User: The target is a pentapeptide repeat-containing protein from Streptomyces.

Target sequence: MASNQPVSPSAGTPSDSSAGSGHPDSTGERTLDALELSDRAVARLGDALAALGITLPSLSIDLLSCSRPLGPRPLVELGRCNLETAAALTAALRRAAAQG

Starting minibinder: MSLEEALRRMRRIIEEIPEGLEEDDEAMREIRRLLAIAVRAARGTSLATRVTVTNNSFNLALRIKKKKPEKARKIFRILFRKIKAL

Predicted complex (target, then binder):
């Protein structure tokens, strides 16, 4: 009764339920939830930067951090930017630090 | 088909249907087909895990589409952006 490792993740493992957590369906659902949460965090950060006239061109979710075997630990990918963008971000952060 | 060609074709579909792509059955079937090709072509490359997670998430979103259509739509839009960035 041990057919438990098909290459396809889309179902097909016989129920071999471990109690509580770790069900294949719940793992997939946690990944999708993490993707949504990460996307919202990226959107909020992007909007805040845009309000200051700053664009991080590679700002995005980190897909792999949402799909870890032991559960999602979502990260935001800030990406690379040119020196002009880094200077603008630096100036904005220095203004915020001086104000508060 | 090469990984680069599969990614290019998916990018083209996403860009050609800027609204309602997730409701276009033929286009969605084609993206699913191209993702499966991309998974195989990406084996051994630095993109292998990212392409695999994208494919798995796409298929999961398809499975929940009837019961949770708004969640599926949000996931598809996230994945379309990710595919274009691959």
């Amino acid at each position: 009764m041990a057919s438990n490792q098909p290459v396809s993740p889309s179902a097909g493992t016989p129920s071999d339920s471990s109690a509580g957590s770790g069900h294949p369906d719940s793992t997939g659902e946690r990944t999708l939830d993490a993707l949504e949460l990460s996307d919202r965090a990226v959107a909020r950060l992007g909007d805040a930067l845009a309000a200051l006239g700053i664009t991080l061109p590679s700002l995005s979710i980190d897909l792999l951090s949402c799909s870890r075997p032991l559960g999602p630990r979502p990260l935001v990918e800030l990406g690379r930017c040119n020196l002009e963008t880094a200077a603008a971000l630096t100036a904005a952060l220095r203004r915020a630090a001086a104000q508060g | 088909m090469s990984l680069e060609e599969a990614l290019r074709r998916m990018r083209r579909i996403i860009e050609e249907i800027p609204e309602g792509l997730e409701e276009d059955d033929e286009a969605m079937r084609e993206i699913r087909r191209l993702l499966a090709i991309a998974v195989r072509a990406a084996r051994g490359t630095s993109l292998a895990t990212r392409v695999t997670v994208t494919n798995n998430s796409f298929n999961l979103a398809l499975r929940i589409k009837k019961k949770k259509p708004e969640k599926a739509r949000k996931i598809f839009r996230i994945l379309f952006r990710k595919i274009k960035a691959l």

Expert: Every structure and binding effect discussed here is predicted, and none is measured.

User: The first step is Leu35Ala + Arg81Asn. The binder's Leu35, in helix 2, has no steady target contact, while its Arg81, in helix 4, forms a salt bridge with target Asp39. What happens?

Expert: The predicted effect is strongly negative, and no reliable binding pose emerges. Asparagine cannot supply the positive charge, and alanine may weaken the binder's own packing, so either replacement could be responsible.

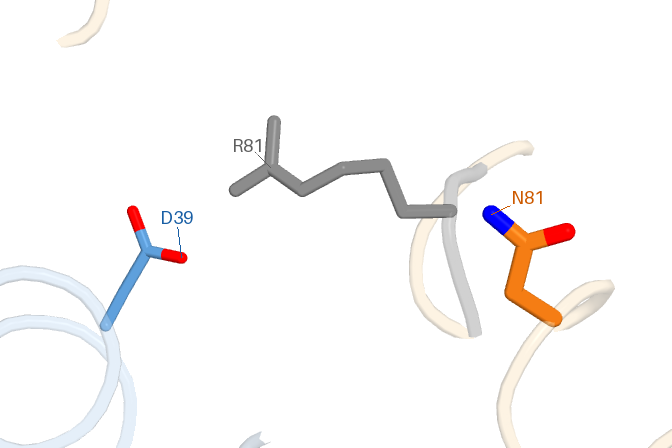
Arg81Asn beside target Asp39, with the old side chain gray, the new one orange and target residues blue. The close-ups each come from a single predicted structure, whose polar contacts are dashed; only those that persist from model to model count as bonds in the text.

User: What about Arg63His + Arg81Tyr? Binder Arg63, in helix 3, has no steady partner, and Arg81 pairs with target Asp39.

Expert: This variant comes out far behind in the prediction and cannot be placed with confidence. Tyrosine offers bulk without charge, so the missing salt bridge is a plausible cause, though the histidine may contribute.

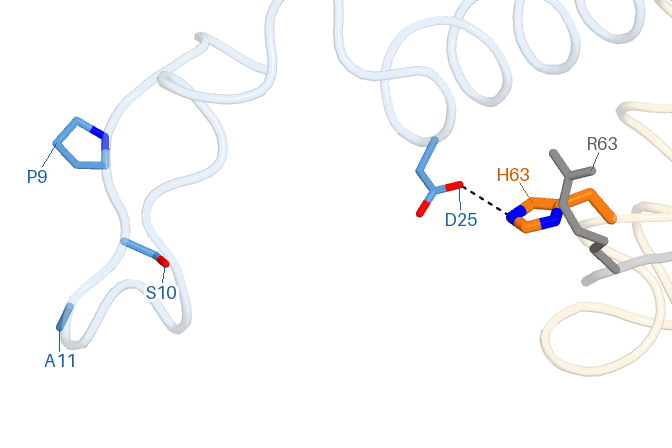
Arg63His with target Pro9, Ser10, Ala11 and Asp25.

User: And Ala61Gly, where the helix 3 alanine just grazes target Leu32?

Expert: It is a poorer predicted binder. Gly61 makes no steady contact, binder Arg50 leaves target Leu64, and binder Lys71 trades its salt bridge with target Glu36 for packing against target Leu32. Glycine's flexibility may loosen the helix.

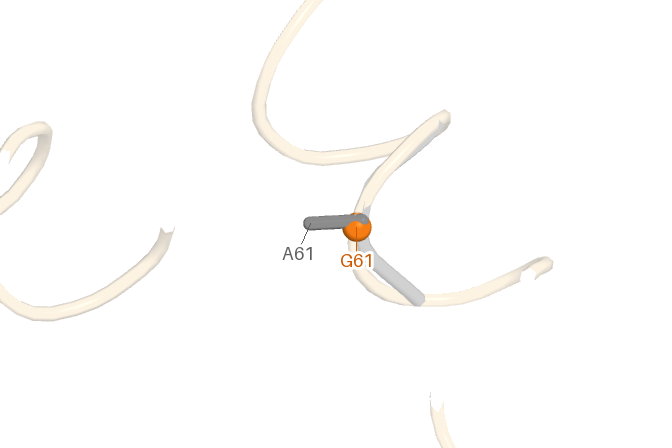
Ala61Gly, with no target residue near enough to draw.

User: Next is Lys74Glu + Arg81Glu in helix 4. The lysine brushes target Glu36, and the arginine pairs with target Asp39.

Expert: The pair underperforms badly in silico, with no dependable pose. Both replacements reverse a charge opposite an acidic residue, probably turning attraction into repulsion.

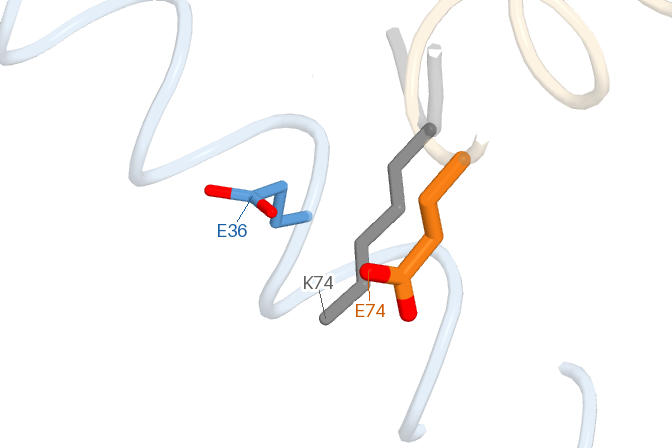
Lys74Glu beside target Glu36.

User: How does Leu60Glu fare? This helix 3 leucine rests against target Gly28 and Leu32.

Expert: It comes out ahead in the prediction and becomes the parent sequence, on which further steps build. Glutamate keeps both contacts, presumably through its methylene groups, but lies near the like charge of target Asp25. The contacts do not explain the gain.

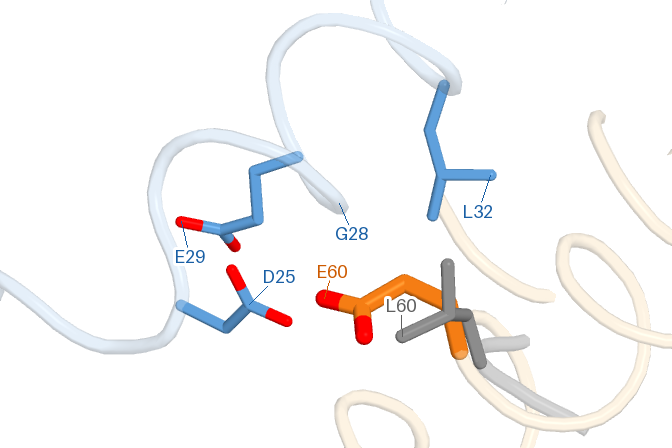
Leu60Glu among target Asp25, Gly28, Glu29 and Leu32.

User: Then comes Glu60Asn + Ala61Gly. Binder Glu60 lies against target Gly28 and Leu32, near Asp25, and binder Ala61 skims that same leucine.

Expert: This is a much poorer predicted binder. Asn60 keeps the packing and Gly61 still skims the leucine, so the contacts say little. Both new residues form helices less readily, which may destabilize helix 3.

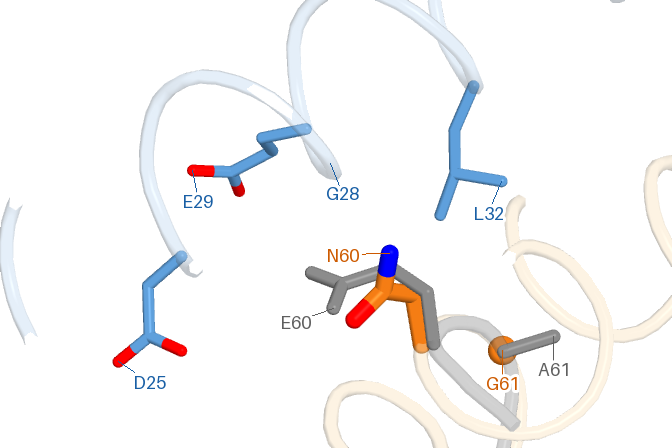
Glu60Asn + Ala61Gly with target Asp25, Gly28, Glu29 and Leu32.

User: What of Ser57Glu + Arg63Asn in helix 3? The serine lightly touches target Thr31, Leu32 and Leu35, and the arginine now forms a salt bridge with target Asp25.

Expert: The predicted effect is strongly negative. The binder adopts a different pose, in which Asn63 has no steady contact. Glu57 meets target Ser60 and Ile61, hydrogen-bonds to the latter's backbone and sits near the like charge of target Asp39. A carboxylate may be unwelcome at the original, largely nonpolar patch, and the lost salt bridge could also matter.

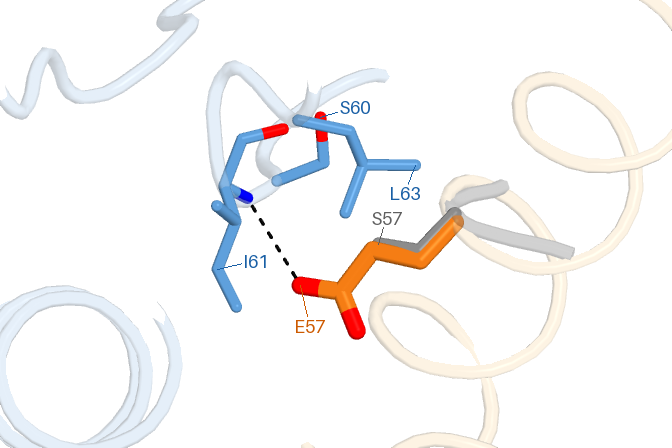
Ser57Glu with target Ser60, Ile61 and Leu63.

User: Consider Leu79Phe + Arg81Phe in helix 4. The leucine only just reaches target Leu35, and the arginine pairs with target Asp39.

Expert: The variant falls far behind in the prediction, and its placement is uncertain. Phenylalanine cannot form the salt bridge, and a ring at position 79 might crowd the binder's core.

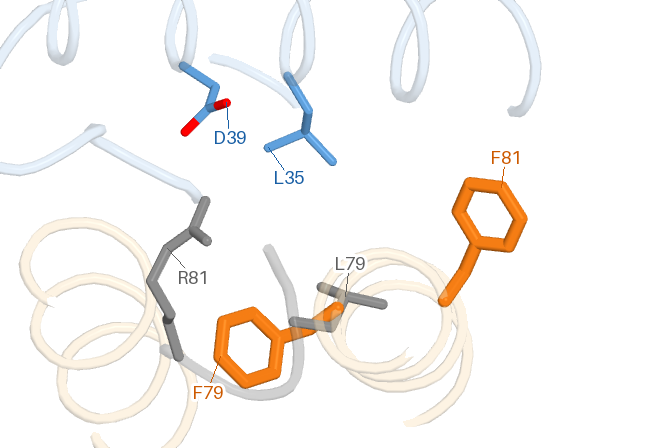
Leu79Phe + Arg81Phe near target Leu35 and Asp39.

User: What does Ile75Arg do? This helix 4 isoleucine sits against target Leu32 and Glu36.

Expert: It underperforms severely in silico, leaving no trustworthy pose. Despite the acidic residues nearby, this position seems to need compact hydrophobic packing, which a long, charged side chain supplies poorly.

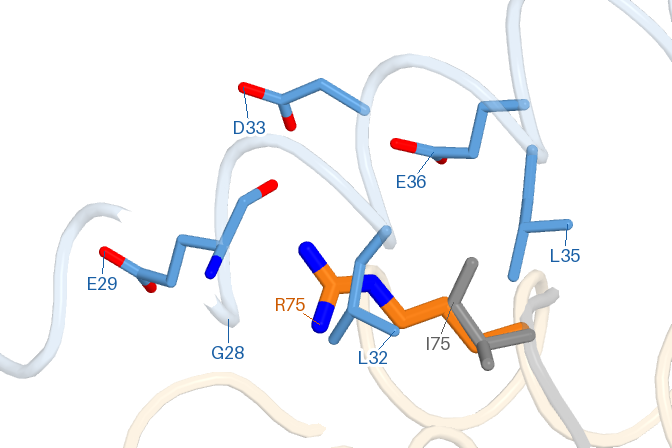
Ile75Arg with target Gly28, Glu29, Leu32, Asp33, Leu35 and Glu36.

User: And Thr54Tyr + Lys71Asn? The threonine, in helix 3, grazes target Leu63. The lysine, in helix 4, forms a salt bridge with target Asp33 and leans on target Glu36.

Expert: The result is a far poorer predicted binder with no well-defined pose. Asparagine lacks lysine's reach and charge, while tyrosine may be too large for its site. This step cannot separate the two.

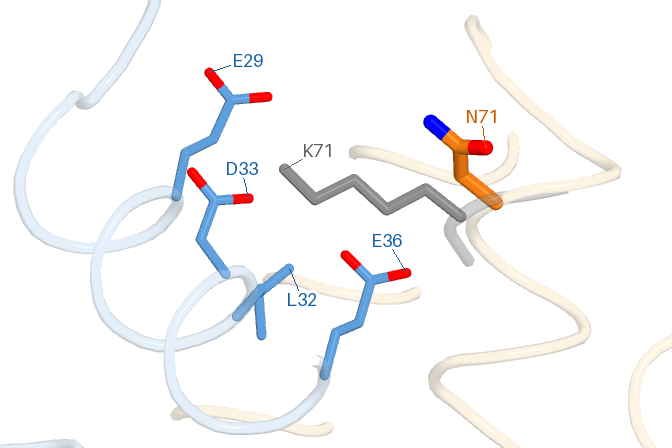
Lys71Asn with target Glu29, Leu32, Asp33 and Glu36.

User: Next is Ile78Val + Arg81Glu in helix 4. The isoleucine lies against target Leu35 and Asp39, and the arginine pairs with that aspartate.

Expert: The predicted effect is strongly negative, and the complex cannot be modelled reliably. Glutamate probably repels the aspartate, and the shorter valine may also weaken the packing.

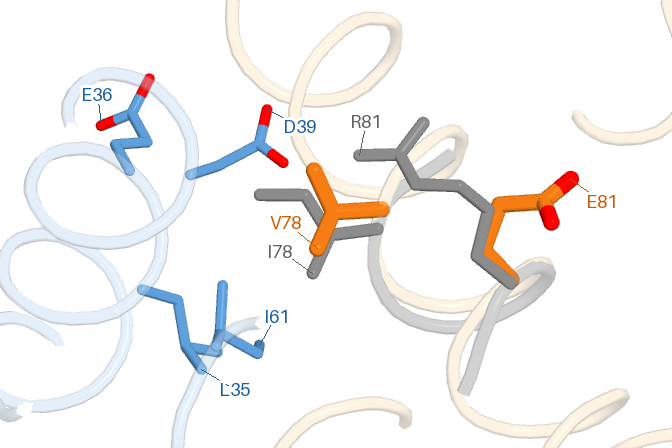
Ile78Val + Arg81Glu with target Leu35, Glu36, Asp39 and Ile61.

User: How about Ser57Val, at the serine that brushes target Thr31, Leu32 and Leu35?

Expert: The prediction is essentially unchanged, so the parent sequence stays. Valine settles against target Leu35, but binder Val53 loses contact with target Ser67. The two effects may cancel.

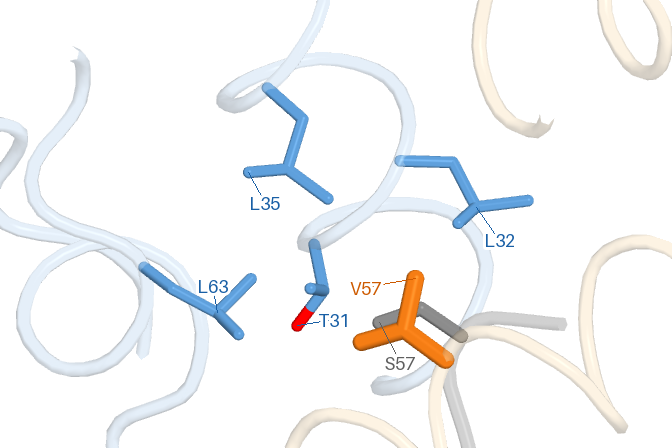
Ser57Val with target Thr31, Leu32, Leu35 and Leu63.

User: What about Thr49Ala + Lys74Arg? The threonine, in helix 3, rests on target Leu64, and the lysine only skims target Glu36.

Expert: This pair outperforms in silico and joins Glu60 in the parent sequence. Ala49 still contacts the leucine, and Arg74 forms a salt bridge with the glutamate. Either that bridge or a smaller, helix-favoring residue at 49 could account for the gain.

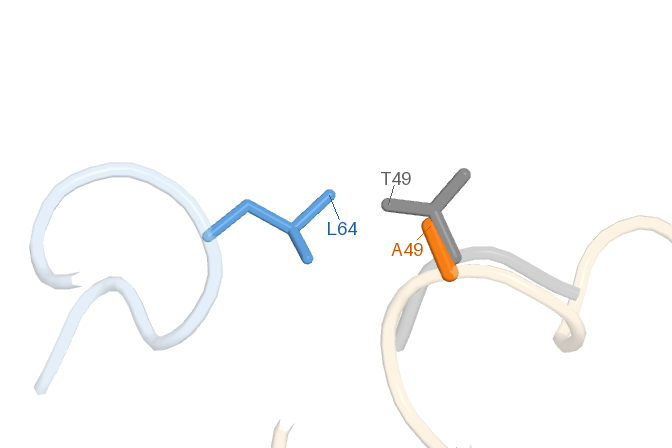
Thr49Ala beside target Leu64.

User: Then Ala61Phe + Arg81His? The alanine grazes target Leu32, and the arginine still pairs with target Asp39.

Expert: It comes out behind in the prediction. Phe61 makes only glancing contact despite its size, and His81 has no steady partner, although binder Glu60 gains contact with target Glu29. Histidine is shorter than arginine and mostly neutral, so the lost bridge is a likely contributor.

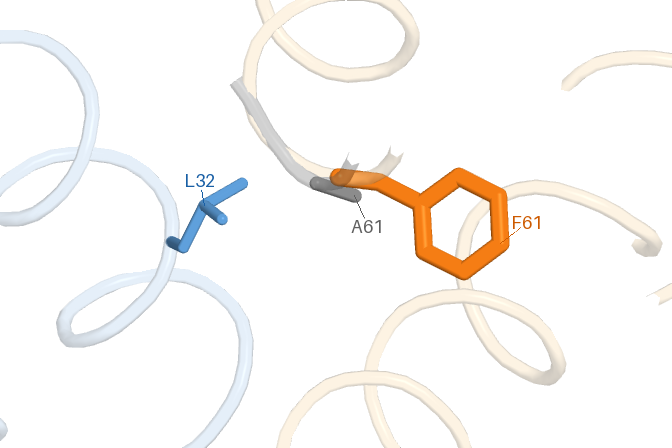
Ala61Phe beside target Leu32.

User: What happens with Arg63Met + Lys68Ser? The arginine now just reaches target Pro24, and the lysine, in a binder loop, forms a salt bridge with target Glu29.

Expert: The predicted effect is about neutral, and neither replacement is kept. Neither new residue has a steady target contact, and binder Lys71 also loses a bridge to target Glu29. Pairing with that glutamate appears dispensable, perhaps because water competes well there.

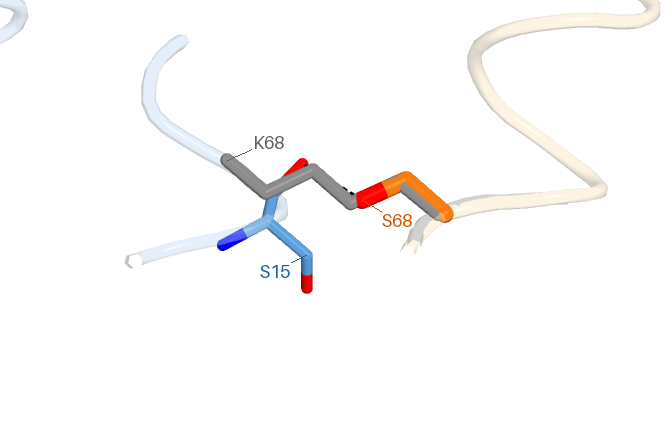
Lys68Ser with target Ser15.

User: And Lys71Thr alone? In the parent sequence, this lysine bridges to target Glu29 and Asp33 and lies against target Glu36.

Expert: It is a much poorer predicted binder. The pose shifts, Thr71 merely brushes target Ser67, and binder Lys68 loses its bridge to target Glu29. Since pairing with that glutamate seems optional, the lysine's value probably lies in reaching target Asp33 and packing along target Glu36.

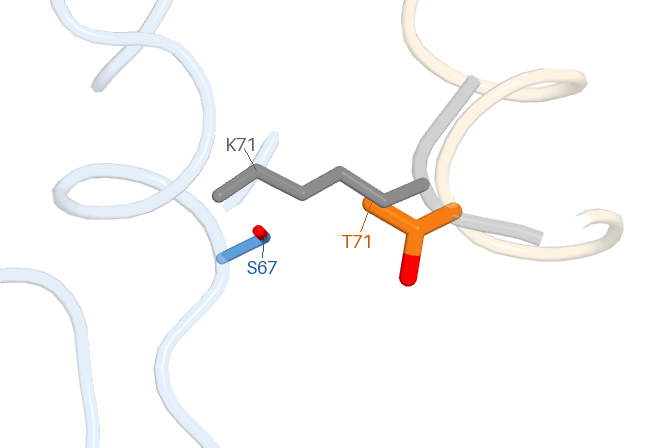
Lys71Thr with target Ser67.

User: What does Ala49Ser do, where the alanine rests on target Leu64?

Expert: It comes out level in the prediction, and alanine stays. Serine keeps the same contact, suggesting that either small side chain fits.

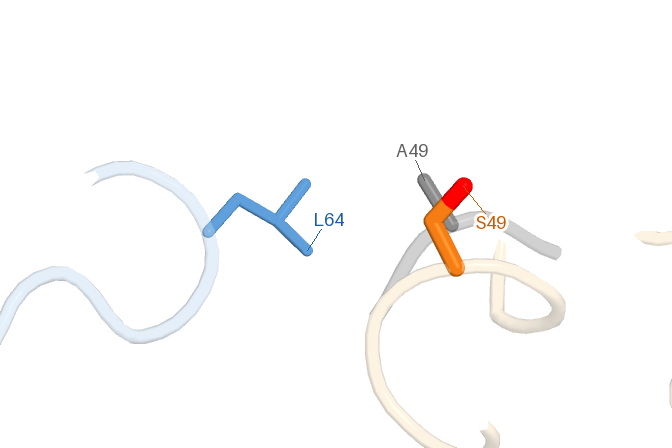
Ala49Ser beside target Leu64.

User: How about Arg74Lys, which takes away the arginine bridging to target Glu36?

Expert: It performs about the same in silico, and the parent sequence keeps arginine. Lysine hardly reaches the glutamate, so the bridge seems to add little. This points to Thr49Ala as the likelier source of the earlier paired gain.

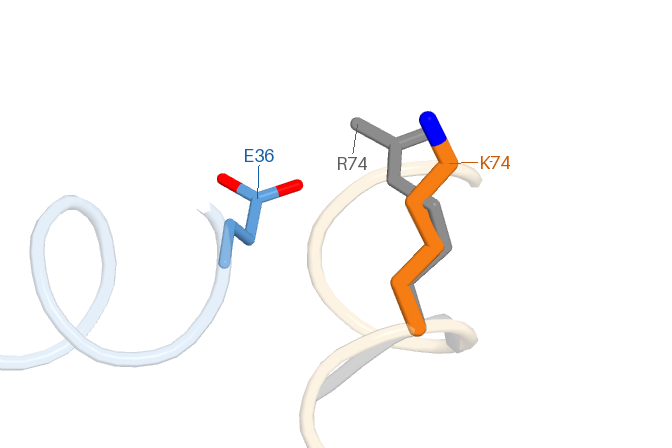
Arg74Lys beside target Glu36.

User: What about Thr54Ile + Lys82Gln? The threonine grazes target Leu63, and the lysine, in helix 4, lies against target Ile61.

Expert: The predicted effect is positive, and both replacements are kept. Ile54 packs against target Leu63 and Gln82 retains the contact with target Ile61, while binder Val53 loses one with target Leu64. Better hydrophobic packing at 54 is a plausible reason, but neither replacement is tested alone.

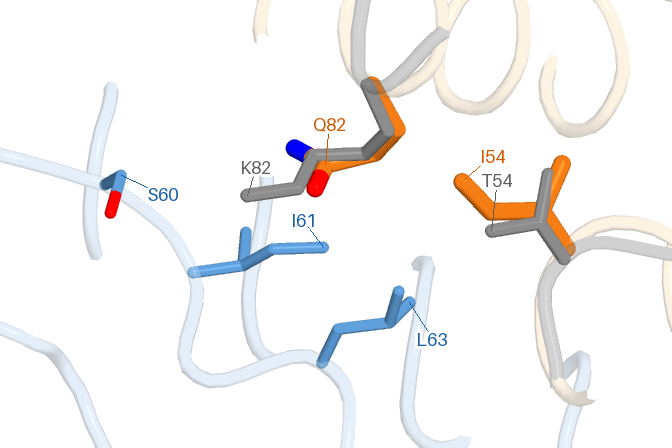
Thr54Ile + Lys82Gln with target Ser60, Ile61 and Leu63.

User: Which design is best overall?

Expert: The one carrying Thr49Ala + Thr54Ile + Leu60Glu + Lys74Arg + Lys82Gln. It is a far better predicted binder than the start, with a confidently modelled interface.

Final sequence: MSLEEALRRMRRIIEEIPEGLEEDDEAMREIRRLLAIAVRAARGTSLAARVTVINNSFNEALRIKKKKPEKARRIFRILFRQIKAL

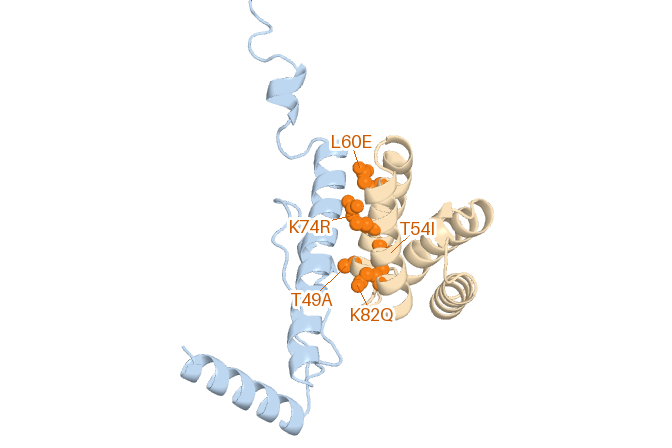
The whole final complex, with the target pale blue, the binder pale orange and side chains that differ from the start as orange spheres.

User: So what does this target want from a binder?

Expert: The predictions favor a helix 4 that combines positive charge with hydrophobic packing. Binder Lys71 and Arg81 pair with target Asp33 and Asp39, while binder Ile75 and Ile78 cover target Leu32 and Leu35. Single replacements support the roles of Lys71 and Ile75. Every variant lacking Arg81 falls behind, though each carries a second replacement. Bridges from binder positions 68 and 74 appear optional.

On helix 3, they favor a small residue at 49 against target Leu64, hydrophobic Val53 and Ile54 against target Leu63, and glutamate over leucine at 60. Support for Ile54 is shared with binder Gln82, which rests on target Ile61.

They disfavor glycine at binder position 61, arginine at 75 and short, neutral side chains at 71. On the evidence of paired replacements, glutamate at 57 or 74 and any loss of positive charge at 81 are also best avoided.